# Substitutions in a nanobody designed against an ASCH domain-containing protein

The starting design was a 116-residue nanobody (VHH) modelled against an ASCH domain-containing protein, which it met with all three CDR loops and part of its framework. All structures and outcomes described here were predicted by computation, not measured.

Target sequence: MLPPDEVAALPRGEYALPGPLRDRLVAAILTGKKTTTSSLAAEYSLTHTPLPRPGDREVVVDSAGQPVCVTENEQVEIRPLGQVTTAHALGEGEGFANVAEWRAAHVEFWQSLATEPVPLDDDTDVVCVRFRVVQRL

Starting design: QLQLVESGGGLVQAGGSMRLSCAASGTLFLFMVGWHRQAPGKQRELVAKITGRGTDYDDSVKGRFTISRDNTKNTVYLQMNSLKVEDTAVYYCAALTVSPKWRSYWGQGTQVTVSS

Residues are numbered sequentially along each chain, not by an antibody scheme. The binder's CDR1 lay between the target's helix at A42 to T47 and its loop at A114 to V118. CDR2 sat beside target S112 and L113, while framework residues R69 and N71 hydrogen-bonded to target T115 and E116, respectively. CDR3 formed backbone hydrogen bonds with target E14 and A16, covered target F109, W110 and L113, and made salt bridges with target E43 and E58.

Each trial made one substitution in the best design so far, called the template, and was compared with it.

## Trial 1: T97->N

Binder T97 in CDR3, which rested against target E43, was replaced with asparagine. The substitution was expected to hurt and was not kept. The variant could not be placed reliably on the target, so no contacts explained the result. Threonine's branched side chain may have helped to shape the loop.

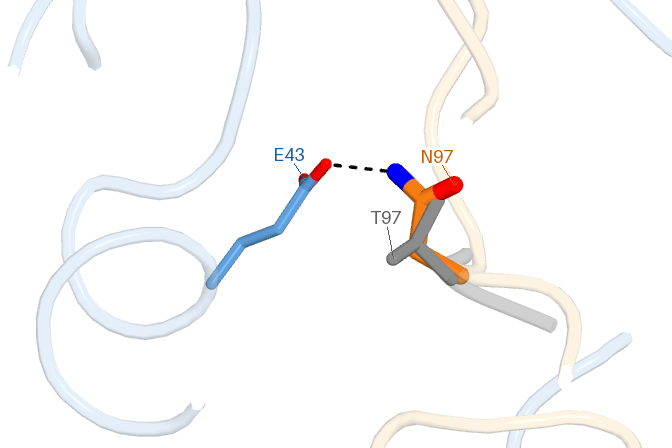
T97->N beside target E43, with the old side chain in gray, the new one in orange and target residues in blue. The close-ups each come from a single predicted structure, whose polar contacts are dashed; the discussion ignores those that don't recur across predictions.

## Trial 2: V98->M

The next CDR3 residue, V98, touched target W110, L113 and A114 and was changed to methionine. This too was expected to hurt, and valine stayed. No dependable model of the complex emerged. Methionine is hydrophobic but longer and more flexible, so the site may have preferred a compact group.

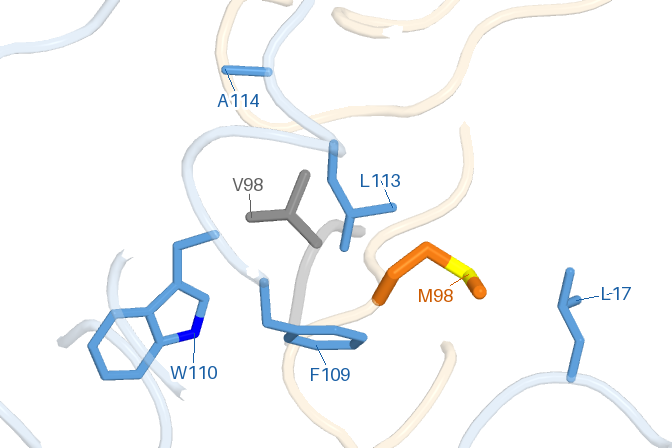
V98->M with target L17, F109, W110, L113 and A114.

## Trial 3: V98->F

Phenylalanine was tried in place of the same valine, facing target W110, L113 and A114. It was expected to hurt, leaving the template unchanged. The binder's placement was again uncertain, so crowding by the ring could only be suspected.

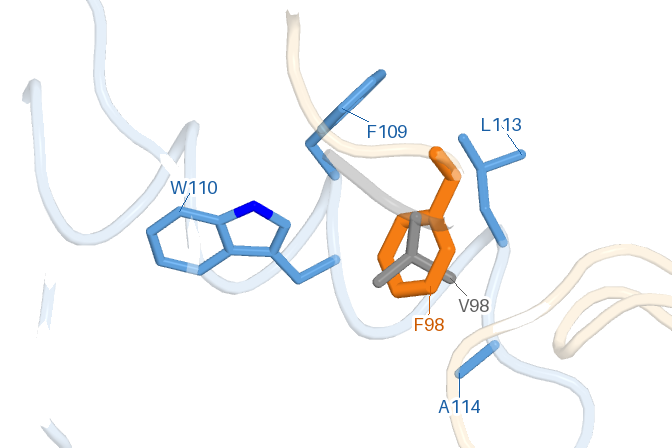
V98->F with target F109, W110, L113 and A114.

## Trial 4: L96->Y

Binder L96, a CDR3 residue that only grazed target L17, became tyrosine. The substitution was expected to help greatly, and Y96 entered the template.

The tyrosine itself made no consistent contact with the target. Elsewhere, binder L2 met target T47 and binder R53 gained hydrogen bonds to target S112, while binder G52 lost its backbone bond to target A114. Direct contacts therefore did not explain the gain. The ring may have supported CDR3 from within the nanobody and altered how the binder sat.

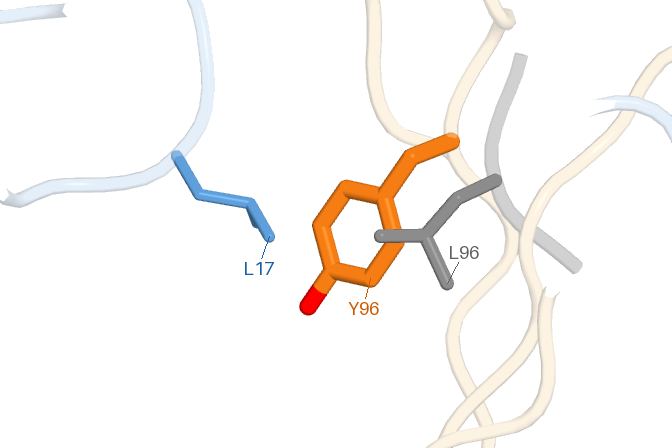
L96->Y near target L17.

## Trial 5: F29->L

Leucine replaced binder F29 in CDR1, which lay against target L46 and E116 and shared a backbone hydrogen bond with target T115. The change was expected to make little difference, so F29 remained. Of those contacts, leucine kept only E116. Binder G52 regained its bond to target A114, and binder L2 left target T47. The ring at this position appeared to be dispensable.

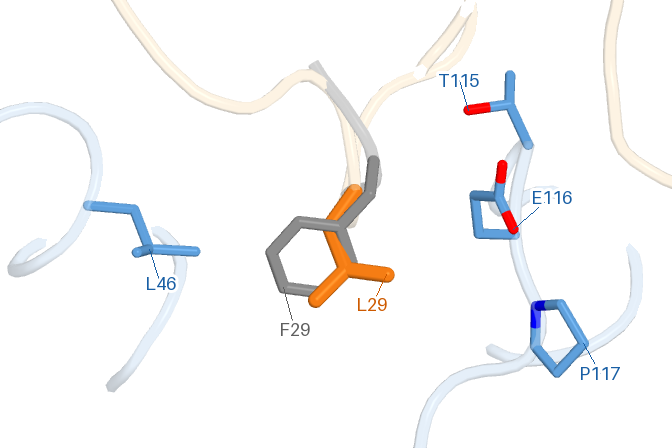
F29->L with target L46, T115, E116 and P117.

## Trial 6: W102->I

In CDR3, W102 hydrogen-bonded to target E14 and lay across target E14, A16 and L17. Replacing it with isoleucine was expected to help, and I102 was carried forward.

Isoleucine touched the same three residues and kept the backbone pairing with target E14, although the other hydrogen bond was lost. Binder M32 and Y96 now reached target L17, and the backbone of binder S99 bonded to target E43. A smaller hydrophobic side chain probably covered this loop adequately while letting its neighbours approach.

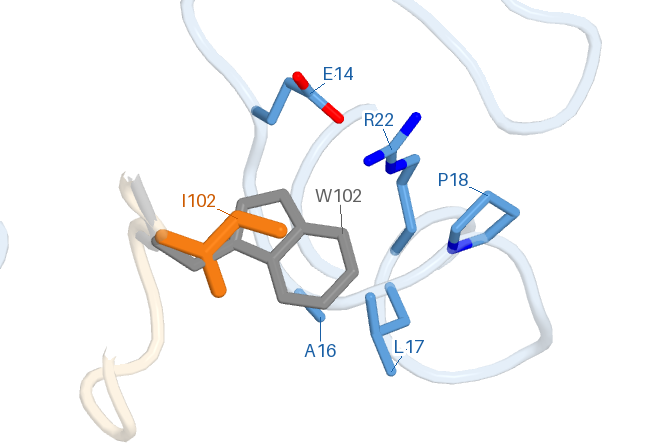
W102->I with target E14, A16, L17, P18 and R22.

## Trial 7: V98->F

Phenylalanine was tried again at binder position 98, now in a template carrying Y96 and I102, where the valine contacted target L113 and A114. Here it was expected to hurt severely and was rejected.

The ring kept both contacts and added target L40 and W110. However, binder L30 lost target A42, binder M32 lost target L113, and binder R53 lost its backbone bond to target S112. Extra bulk may have displaced the other loops, which would fit all three trials at this position.

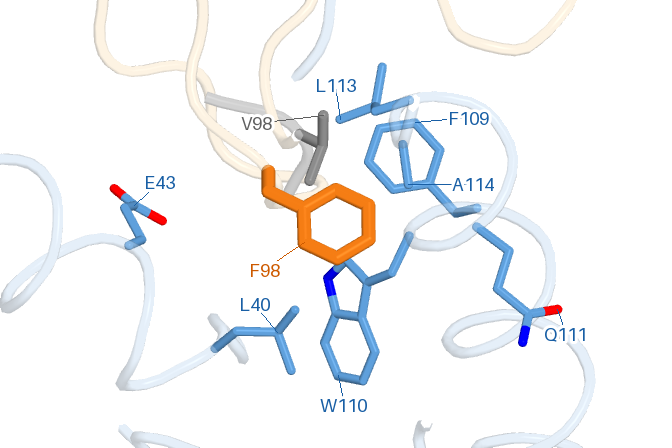
V98->F with target L40, E43, W110, L113, A114 and nearby residues.

## Trial 8: I102->L

Binder I102, in contact with target E14, A16 and L17, was exchanged for its isomer leucine. The expected effect was neutral, and the template kept isoleucine. Leucine reproduced those contacts and the backbone bond to target E14, though binder R103 lost a hydrogen bond to target E43. Size and hydrophobicity seemed to matter more here than where the side chain branched.

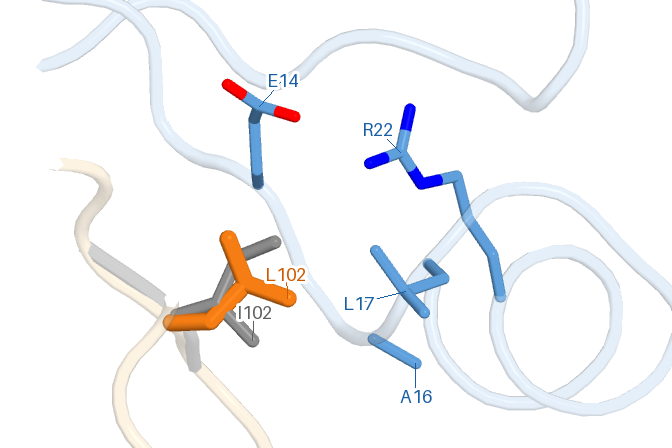
I102->L with target E14, A16, L17 and R22.

## Trial 9: L30->F

Binder L30 in CDR1 sat among target A42, E43, L46 and V118. Phenylalanine in its place was expected to help, and this variant became the template.

F30 gave up target A42, kept the other three, and added target A114 and E116, while its backbone hydrogen-bonded to target T115. Binder F29 also bonded to target T115, and binder F31 gained target E43 and L46, although binder M32, T51 and G52 lost contacts. The larger ring probably filled the space between the target's helix and loop better, seating CDR1 against both.

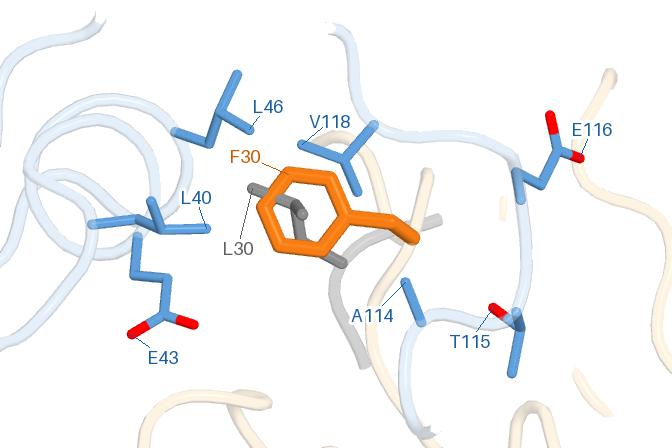
L30->F with target L40, E43, L46, A114, T115, E116 and V118.

## Trial 10: Y105->N

Asparagine replaced binder Y105, a CDR3 residue that leaned on target T47 and hydrogen-bonded to target T47 and T49. This was expected to hurt badly, and tyrosine was retained.

N105 only brushed target T47, and binder L2 lost both its contact and its backbone bond with that threonine. Contacts regained by binder M32, T51 and G52 did not compensate. Asparagine can form hydrogen bonds, but it was probably too short to reach these partners and offered no ring to cover them.

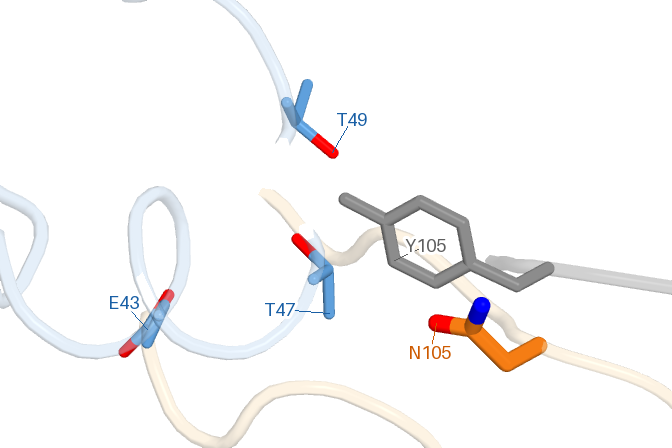
Y105->N with target E43, T47 and T49.

## Trial 11: P100->L

Binder P100 in CDR3 nestled against target H106 and F109, with its backbone bonded to target A16. A change to leucine was expected to hurt greatly, and the template stood.

Leucine preserved the bond and the F109 contact but traded target H106 for L25. In CDR1, F30 lost target E43 and A114, and F29 lost its bond to target T115. Proline restricts the backbone and may have held a turn on which the wider fit depended.

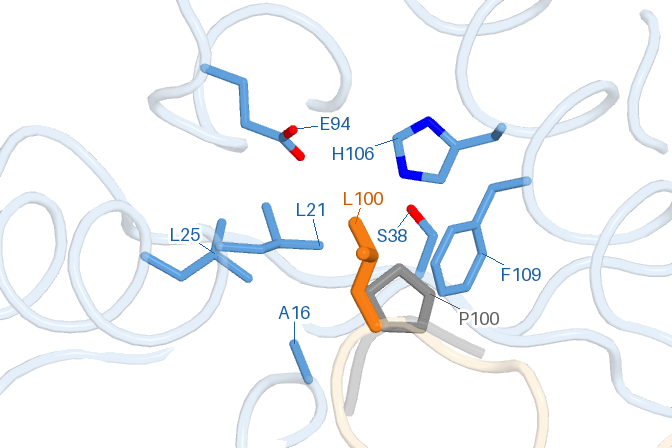
P100->L with target A16, L25, H106, F109 and surrounding residues.

## Trial 12: F31->Y

Binder F31 in CDR1 contacted target E43, L46 and T47, and its backbone bonded to target T115. Tyrosine, which adds only a hydroxyl, was expected to hurt severely and was not adopted.

Y31 kept target T47 and the backbone bond but lost target E43 and L46. Binder L2 and T27 also came away from that helix. The site may have lacked either room or a hydrogen-bond partner for the hydroxyl.

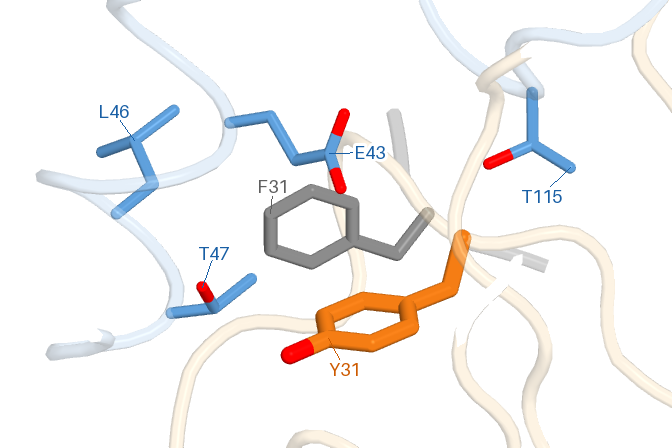
F31->Y with target E43, L46, T47 and T115.

## Trial 13: R53->F

In CDR2, R53 hydrogen-bonded to target S112 and lay along target S112 and L113. Substituting phenylalanine was expected neither to help nor to hurt appreciably, so arginine stayed. The ring touched only target S112, while binder F29 gained target P119 and binder V98 gained target A114. The charge and hydrogen bond apparently contributed little, or these gains offset their loss.

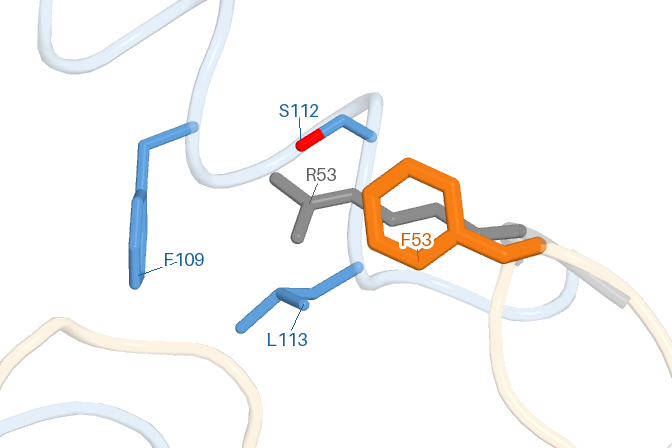
R53->F with target F109, S112 and L113.

## Trial 14: F30->V

Valine replaced binder F30, which spanned target E43, L46, A114, E116 and V118 and bonded through its backbone to target T115. The substitution was expected to hurt considerably, and F30 was kept.

Only the contact with target L46 survived. Binder F31 also lost target E43, L46 and its bond to T115, although binder F29 picked up contacts nearby. With phenylalanine ahead of both leucine and valine, this site appeared to need a side chain large enough to bridge helix and loop.

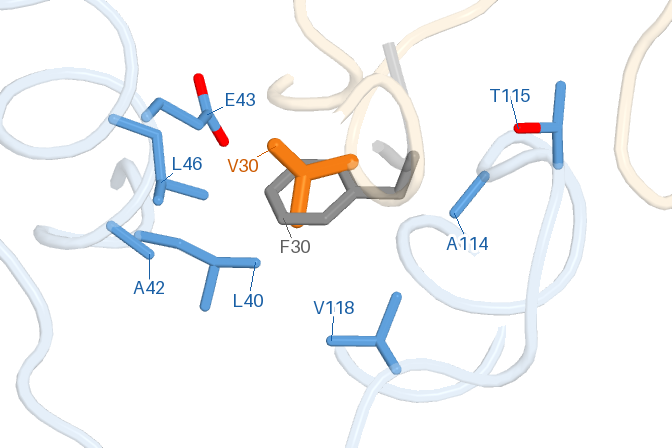
F30->V with target L40, A42, E43, L46, A114, T115 and V118.

## Trial 15: T27->V

Binder T27 in CDR1, which touched target L46, became the similarly shaped but nonpolar valine. Essentially no change was expected, and the template kept threonine. Valine had no persistent target contact, while binder F30 gained target L40. The position was probably peripheral to the interface.

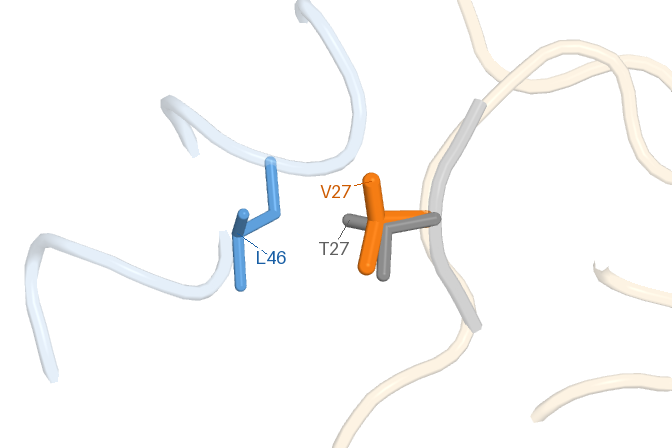
T27->V near target L46.

## Trial 16: F31->P

Proline replaced binder F31, whose ring met target E43, L46 and T47 and whose backbone bonded to target T115. It was expected to hurt greatly and was discarded.

P31 retained the backbone bond but none of the ring's contacts, and binder F30 lost target A114 and its bonds to target T115. Proline may also have distorted CDR1. Both replacements at position 31 lost target E43 and L46, suggesting that a plain phenyl ring fitted this helix closely.

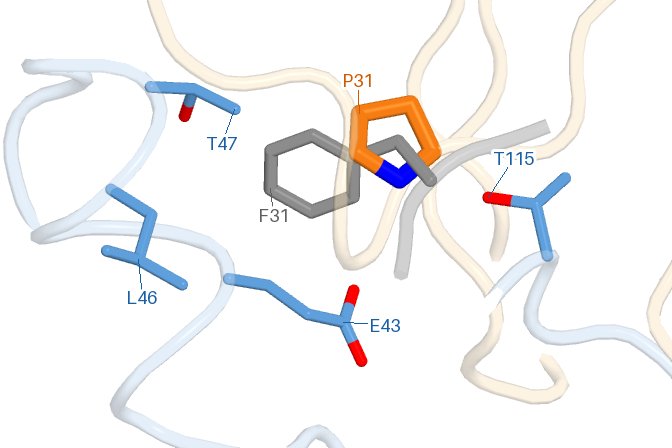
F31->P with target E43, L46, T47 and T115.

## The final design: L30->F/L96->Y/W102->I

The best design overall was the template established in trial 9. Together, its three substitutions were expected to help greatly relative to the start, and its interface was predicted with confidence.

Final design: QLQLVESGGGLVQAGGSMRLSCAASGTLFFFMVGWHRQAPGKQRELVAKITGRGTDYDDSVKGRFTISRDNTKNTVYLQMNSLKVEDTAVYYCAAYTVSPKIRSYWGQGTQVTVSS

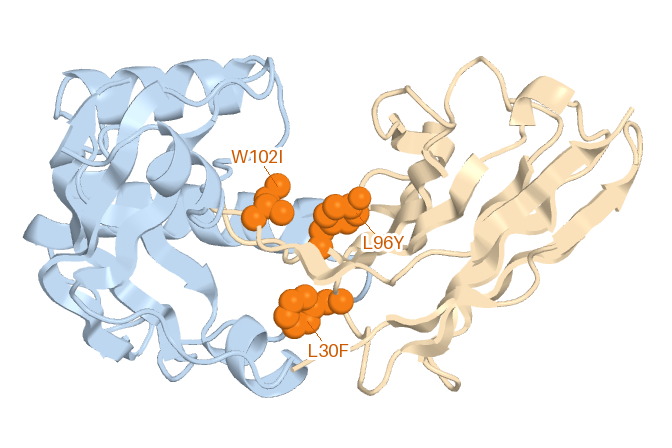
The final complex, with the target in pale blue, the binder in pale orange and the side chains of L30->F/L96->Y/W102->I as orange spheres.

## What the target wants from a binder

The predictions favored a CDR1 that bridged the target's helix at E43 to T47 and its loop at A114 to V118. Phenylalanine was the best residue tried at binder positions 30 and 31, with the backbone of both bonded to target T115. Binder Y105 met the end of that helix, where a long aromatic side chain able to hydrogen-bond was preferred.

Elsewhere in CDR3, the predictions favored compact residues: threonine at 97 against target E43, valine at 98 against target L113, and proline at 100 against target H106 and F109. Binder position 102 suited a medium aliphatic side chain, isoleucine or leucine, over target A16 and L17. Tyrosine was strongly preferred to leucine at binder position 96, possibly for an indirect structural reason. Binder positions 27, 29 and 53 each tolerated the one alternative tried.

The changes to avoid in the binder were a small residue at 30, tyrosine or proline at 31, asparagine at 97 or 105, added bulk at 98, and leucine at 100. A larger hydrophobic side chain was no general remedy: phenylalanine was favored at 30, where neighbouring CDR1 residues gained contacts with it, but disfavored at 98 despite touching more of the target.